Engineer: The target is a Knr4/Smi1-like domain-containing protein from Bacteroidota.

Target sequence: MHYFEKAKKIIEKYRTLGEQKLNDGTVLIGKAPHVAPHAWLNKLFPVLNLSQIKSIEQTIGAKIPEDYRDFLLNYSNGLKVFIDTLSLDGLRLKSGRTLESAWQPYSIFTPNVEERIEGALSQHFFIGGYSWDGSLLYIDRTTNKVHRCNKNSIKPLNSWNNFQDMLIMELERLDLLFDDNGVEKDKNKPTTP

Starting minibinder: VIKELMSEDSRKAWRTLEGAIALKNVFKSELKYNPSLSLRDRQAIRDVVIFLEYWISELEAAQ

A model of the two together, with the target as the first chain:
Amino acid sequence: MHYFEKAKKIIEKYRTLGEQKLNDGTVLIGKAPHVAPHAWLNKLFPVLNLSQIKSIEQTIGAKIPEDYRDFLLNYSNGLKVFIDTLSLDGLRLKSGRTLESAWQPYSIFTPNVEERIEGALSQHFFIGGYSWDGSLLYIDRTTNKVHRCNKNSIKPLNSWNNFQDMLIMELERLDLLFDDNGVEKDKNKPTTP
Amino acid sequence: VIKELMSEDSRKAWRTLEGAIALKNVFKSELKYNPSLSLRDRQAIRDVVIFLEYWISELEAAQ
Repeated sequence: MHYFEKAKKIIEKYRTLGEQKLNDGTVLIGKAPHVAPHAWLNKLFPVLNLSQIKSIEQTIGAKIPEDYRDFLLNYSNGLKVFIDTLSLDGLRLKSGRTLESAWQPYSIFTPNVEERIEGALSQHFFIGGYSWDGSLLYIDRTTNKVHRCNKNSIKPLNSWNNFQDMLIMELERLDLLFDDNGVEKDKNKPTTP
Repeated sequence: VIKELMSEDSRKAWRTLEGAIALKNVFKSELKYNPSLSLRDRQAIRDVVIFLEYWISELEAAQ
């Protein structure tokens, strides 16, 4: 099974709790009234085109690693799952103060340009993170591995062989932490690996 | 950061107009007075304030 089909099974599991497709192609999955009115568990965003990929790379001053570039082009402009327990970064395309502007990925520029960890090397490309402690995910392009790190240090806390393995394994792990209604089984337990 | 600013009781409080306004003000105060917030956390809090402004508008219209 293609890795994103496995990922989609977990993300789309909550369709029975509701699904809404916005005009721009954003997909909201699983109403979460236990969190807030209008809260959604999982969010997929419309894919980027090649021009937008080039714009990101020009701004960062580095190429997006192939595995993540393919994700942005073919599957989603970032990701937010279990509210934002795990998020993958993308291009923010919406401005203003409308409700729809709150349904966007976190900016890929924040960890790669604006708040890049001191000590990050040129091979380190940041792709997302965890809401529990603000820890970050990056790809090391010399090894193609994904690492989790603290928000203040590039030192790996967790590692995966590639982006596909990280996404599947983390979605599978997180799926065990939430019930069929998307409610955390233990609100006091860290949601990081 | 959002989970740290929201307790279980705070989440229930925003079901009312008064509670939603109070919660919005807590988040706006964090943006204004907490210089150690990361830009990612600031972005998350701004998004929550947008949700609360929309929700407050709905509660006002329902009165």

Analyst: Every structure and binding outcome here is computed, not measured.

Engineer: Does tryptophan in place of the binder's Phe51 weaken or strengthen predicted binding?

Analyst: It strengthens it. In helix 4, Phe51 lies against target Leu99, Ala102 and Trp103. Tryptophan keeps Leu99 and reaches Ala36 and Pro37 instead, hydrogen-bonding to Pro37's backbone. Its larger ring and NH donor probably suit that loop. This mutant becomes the reference.

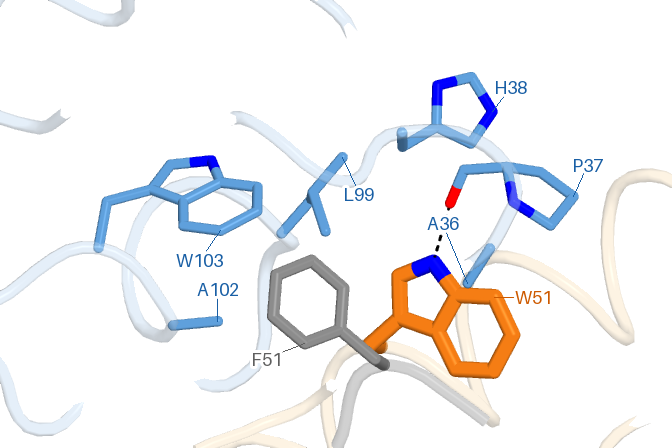
Tryptophan in place of Phe51 near target Pro37 and Leu99, with the old side chain gray, the new orange and target residues blue. Here and below, any dashes link polar atoms that lie close in one sampled model; the text counts only contacts that most of the models share.

Engineer: Would isoleucine in place of Met6, alanine in place of Leu39 and tyrosine in place of Gln43 leave binding unaffected?

Analyst: No, predicted binding drops. Ile6, in helix 1, meets target Val35. In helix 4, Ala39 trades side-chain packing on target Glu114 and Glu115 for Thr110, and Tyr43 loses hydrogen bonds to target Ser107 and Thr110. Either loss could matter.

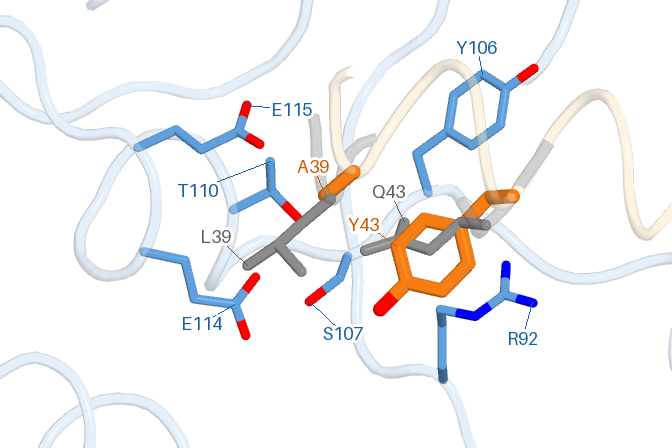
Tyrosine in place of Gln43 and alanine in place of Leu39, near target Tyr106, Thr110 and Glu115.

Engineer: Alanine in place of Leu39 with leucine in place of Tyr54: keep or toss?

Analyst: Toss; modelled binding worsens. Ala39 holds target Glu115 but leaves Glu114, while Leu54, also in helix 4, holds target Leu99 but leaves His38. Both smaller side chains seem to cover less surface.

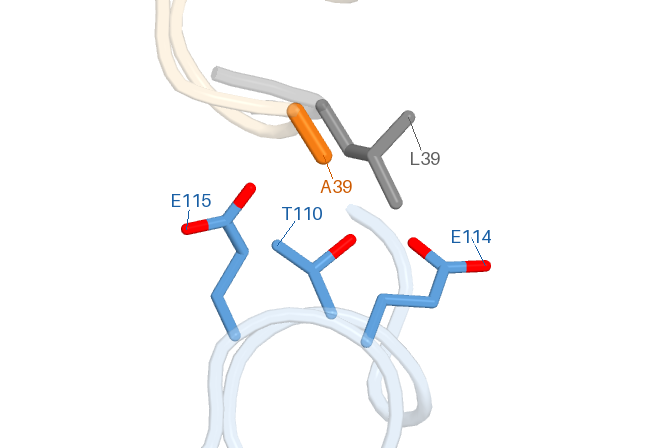
Alanine in place of Leu39, near target Thr110, Glu114 and Glu115.

Engineer: How does methionine in place of Arg40, with leucine in place of Asp47, stack up against the reference?

Analyst: Far behind in predicted binding, with no reliable placement on the target. In the reference's helix 4, Arg40 rests on target Tyr106 and Asp47 forms a salt bridge with target Arg92. Removing either charge could be responsible.

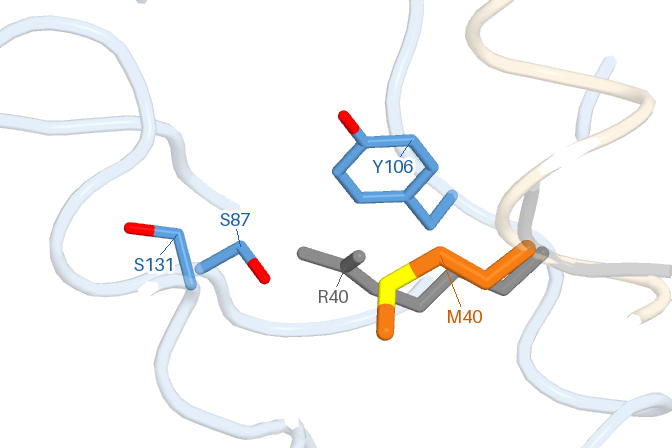
Methionine in place of Arg40, overlaid on the reference's pose near target Ser87, Tyr106 and Ser131.

Engineer: Does glycine in place of Glu4, with histidine in place of Ile50, weaken or strengthen binding?

Analyst: It's predicted to weaken it. Position 4 in helix 1 has no lasting contact either way, though glycine can destabilize helices. Ile50, in helix 4, nestles among target Arg97, Leu99, Ser101 and Ala102, whereas the more polar histidine keeps only Arg97.

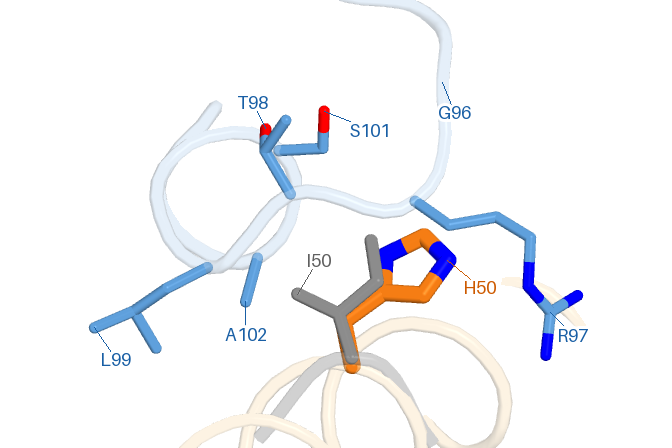
Histidine in place of Ile50, near target Arg97, Leu99, Ser101 and Ala102.

Engineer: Is binding unaffected by glutamine in place of Arg11, tyrosine in place of Leu39 and histidine in place of Glu58?

Analyst: No, computed binding falls. Gln11, in helix 2, keeps a hydrogen bond to target His34's backbone and adds Val35. Tyr39 leaves target Glu114 and Glu115 for Asp89, Thr110, Pro111 and Leu136. His58, in helix 4, loses glutamate's hydrogen bond to target His38. The new contacts apparently don't compensate.

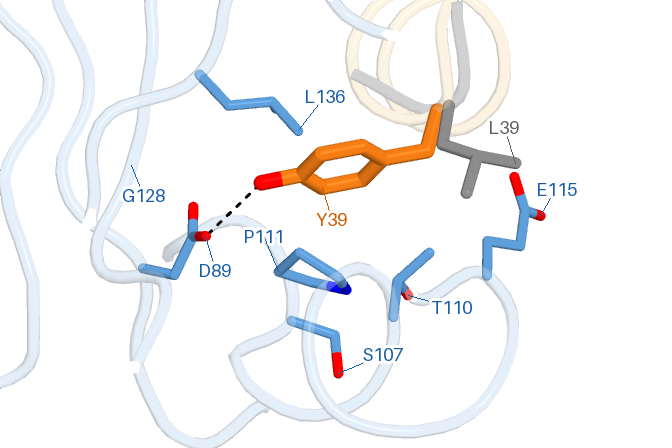
Tyrosine in place of Leu39, with the old binder overlaid on the new pose, near target Asp89, Pro111 and Leu136.

Engineer: Aspartate in place of Arg46, isoleucine in place of Trp55 and histidine in place of Glu58, all in helix 4: keep or toss?

Analyst: Toss; predicted binding worsens. Asp46 turns like-charge crowding into a salt bridge with target Arg97, but gives up a hydrogen bond to Ser95's backbone. Ile55 keeps target Pro37 and adds His38, while His58 again loses contact. An attractive charge pair doesn't guarantee a better mutant.

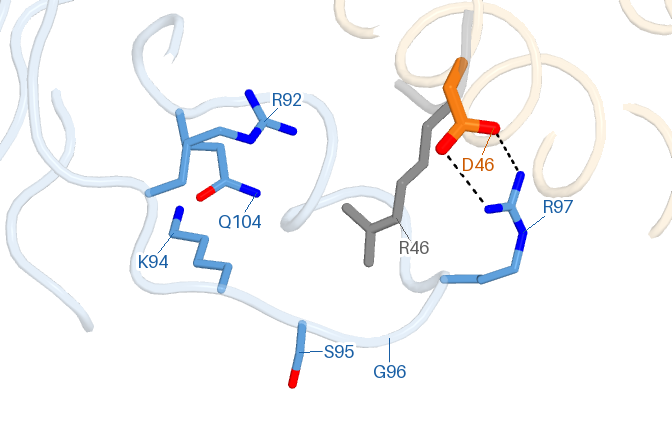
Aspartate in place of Arg46, near target Arg92, Ser95 and Arg97.

Engineer: How does isoleucine in place of Val49 compare with the reference?

Analyst: Behind it in modelled binding. Both side chains only graze target Arg97 from helix 4. Binder Glu58 loses its packing against target His38, but the contacts offer no clear explanation.

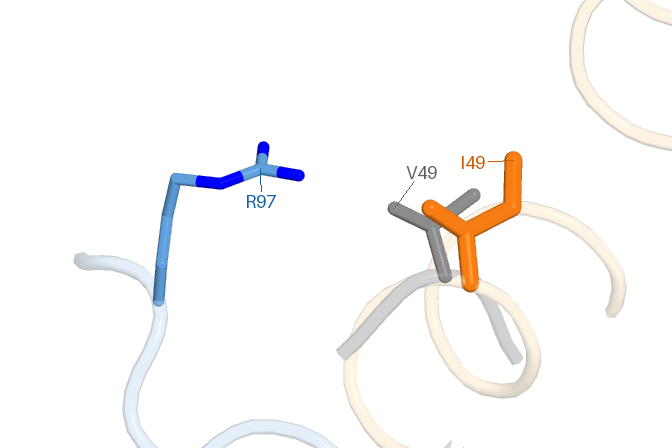
Isoleucine in place of Val49, near target Arg97.

Engineer: Does tyrosine in place of Met6, with phenylalanine in place of Trp14, weaken or strengthen binding?

Analyst: It strengthens predicted binding. Met6 only brushes target Val35 and Ala36, whereas tyrosine sits against both and reaches Ile83. Phe14, in helix 2, keeps tryptophan's contacts with target Ala36 and Pro37. Fuller hydrophobic packing may explain the gain, though neither change is isolated. Both join the reference.

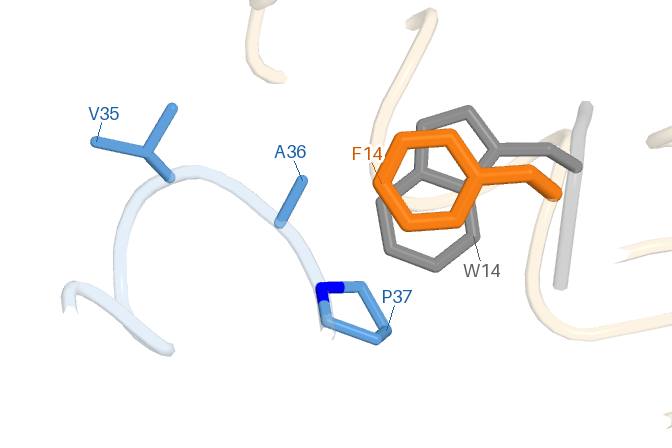
Phenylalanine in place of Trp14, near target Val35, Ala36 and Pro37.

Engineer: Would glutamine in place of Arg11, alone, leave binding unaffected?

Analyst: Yes, essentially, in the predictions. Arginine hydrogen-bonds to target His34's backbone and leans on Val35, while glutamine just skims them. Those contacts seem dispensable here. The reference keeps arginine.

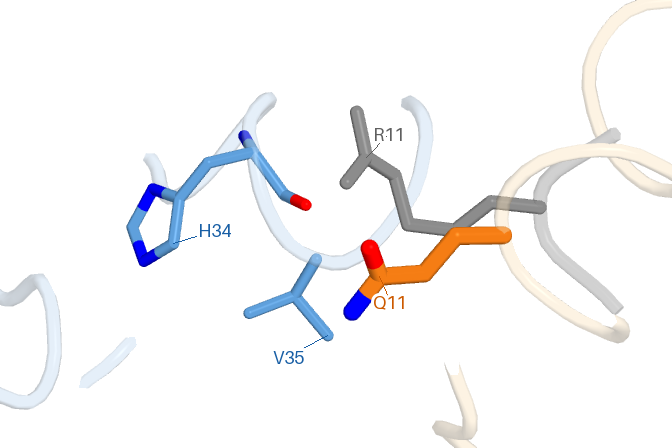
Glutamine in place of Arg11, near target His34 and Val35.

Engineer: Tyrosine in place of Arg15 with glutamate in place of Gln43: keep or toss?

Analyst: Toss; computed binding worsens. Arg15, in helix 2, has no stable contact, whereas tyrosine hydrogen-bonds to target Pro33's backbone and covers Ala36 and Pro37. Glu43 keeps its hydrogen bonds to target Ser107 and Thr110 but leaves Tyr106. These contacts don't readily explain the drop.

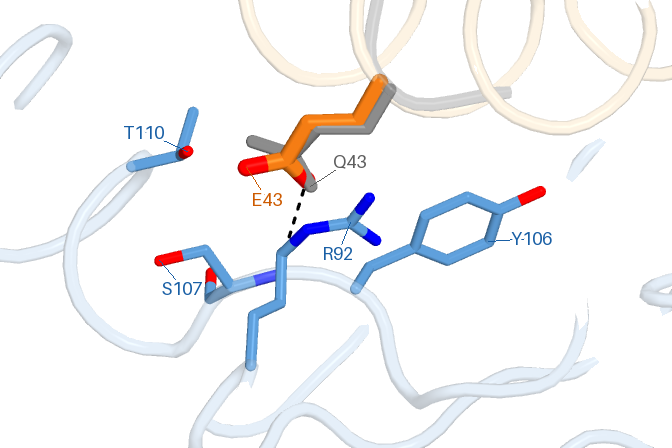
Glutamate in place of Gln43, near target Arg92, Tyr106, Ser107 and Thr110.

Engineer: How does glycine in place of Asp47, with leucine in place of Tyr54, measure up?

Analyst: Far behind the reference in predicted binding. Leu54 retains target His38 and Leu99, but Gly47 loses the salt bridge to target Arg92 and may loosen the helix. Both mutants lacking Asp47 fall sharply, suggesting that bridge matters, though each carries another change.

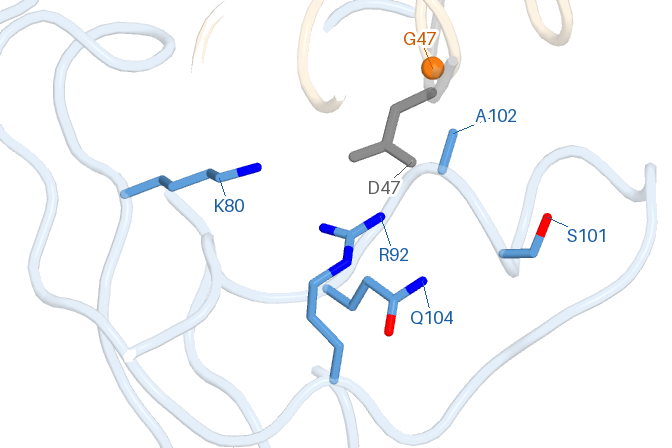
Glycine in place of Asp47, near target Arg92 and Ala102.

Engineer: Does glutamate in place of Asp41 weaken or strengthen binding?

Analyst: It's predicted to weaken it. Neither residue makes steady contact with the target from this spot in helix 4, so the contacts don't say why.

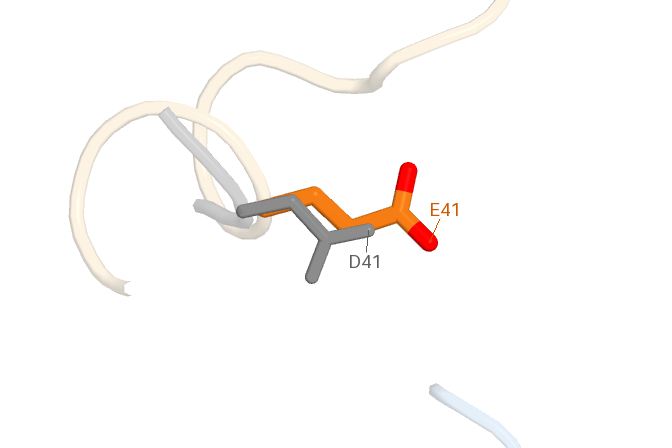
Glutamate in place of Asp41, with no target residue close enough to draw.

Engineer: Would arginine in place of Lys3, tyrosine in place of Arg15 and glutamate in place of Gln43 leave binding unaffected?

Analyst: No, predicted binding rises. Tyr15 again reaches target Pro33, Ala36 and Pro37. Glu43 now keeps target Tyr106 but loses the Thr110 hydrogen bond. Only Arg3, in helix 1, separates this from the earlier pair, so it tips the balance. Like lysine, it lies on target Trp132 and forms a salt bridge with Glu184; perhaps its flat guanidinium fits them better. All three changes join the reference.

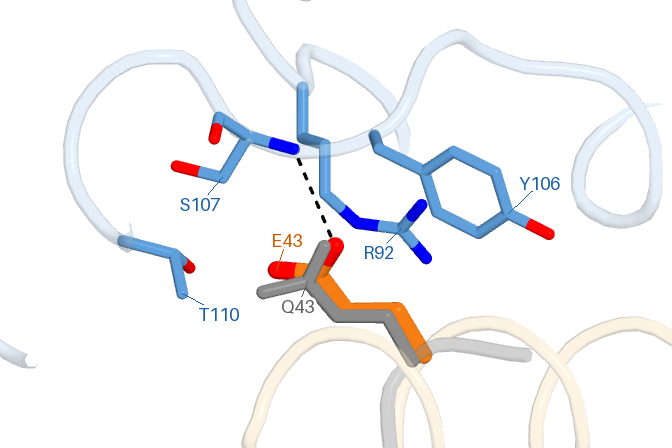
Glutamate in place of Gln43, near target Arg92, Tyr106, Ser107 and Thr110.

Engineer: Valine in place of Ile2 with threonine in place of Glu43: keep or toss?

Analyst: Toss; modelled binding worsens. In helix 1, Val2 loses isoleucine's glancing contacts with target Asp84, Tyr106 and Ser131. Thr43 stays against target Arg92 and Tyr106 but loses the hydrogen bond to Ser107's backbone, perhaps being too short.

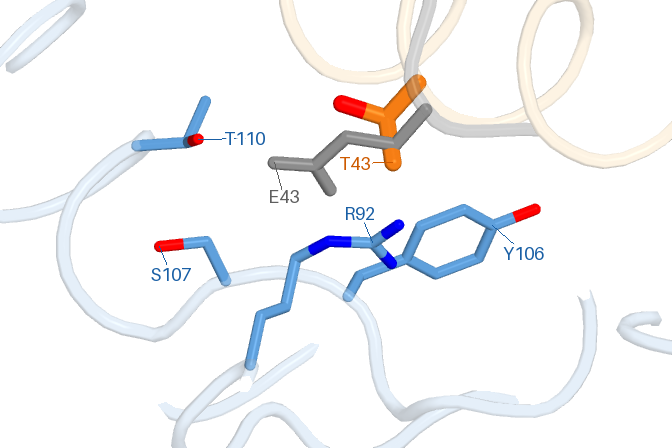
Threonine in place of Glu43, near target Arg92, Tyr106 and Ser107.

Engineer: How do valine in place of Leu39, lysine in place of Arg40 and glutamine in place of Glu43 stack up?

Analyst: Far behind the reference in predicted binding. Val39 keeps leucine's contacts, but Lys40 loses arginine's salt bridge to target Asp89, and Gln43 leaves target Tyr106. Both mutants replacing Arg40 drop steeply, which points to it without isolating it.

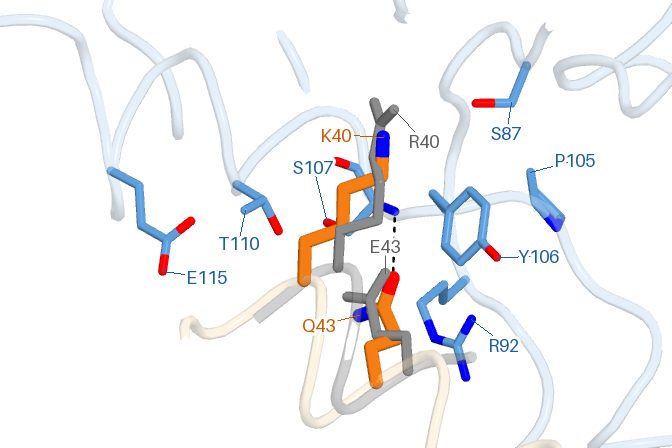
Lysine in place of Arg40 and glutamine in place of Glu43, near target Arg92, Tyr106 and Ser107.

Engineer: Which design is best overall?

Analyst: The reference carrying Arg3, Tyr6, Phe14, Tyr15, Glu43 and Trp51. It has a confidently modelled interface and is predicted to bind far better than the start.

Final sequence: VIRELYSEDSRKAFYTLEGAIALKNVFKSELKYNPSLSLRDREAIRDVVIWLEYWISELEAAQ

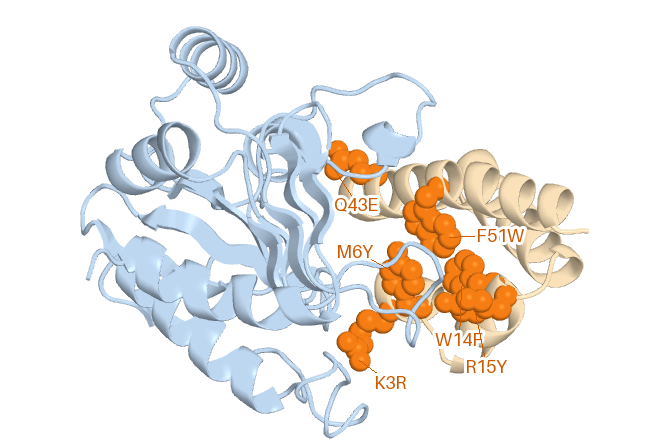
The final complex, with the target pale blue, the binder pale orange and side chains differing from the start as orange spheres.

Engineer: What does this target want from a binder?

Analyst: The predictions favor aromatic side chains around the target loop from Pro33 to His38, supplied by binder positions 6, 14, 15, 51 and 55. They also favor matched charges: binder Asp47 against target Arg92, Arg40 against target Asp89, and Arg3 against target Glu184 and Trp132. Binder Glu53 pairs with target Arg97 too, though no mutant tests it.

Along the binder's helix 4, they favor leucine at 39, a long polar side chain at 43 that reaches target Ser107's backbone, hydrophobic isoleucine at 50 and tyrosine at 54 beside target Leu99. Position 11 tolerates glutamine.

Above all, they argue against replacing Asp47 or Arg40, and less strongly against shrinking 39 or 54 or putting histidine at 50 or 58, although that evidence comes from combined changes. Even conservative changes at 41 and 49, with little or no target contact, lower predicted binding.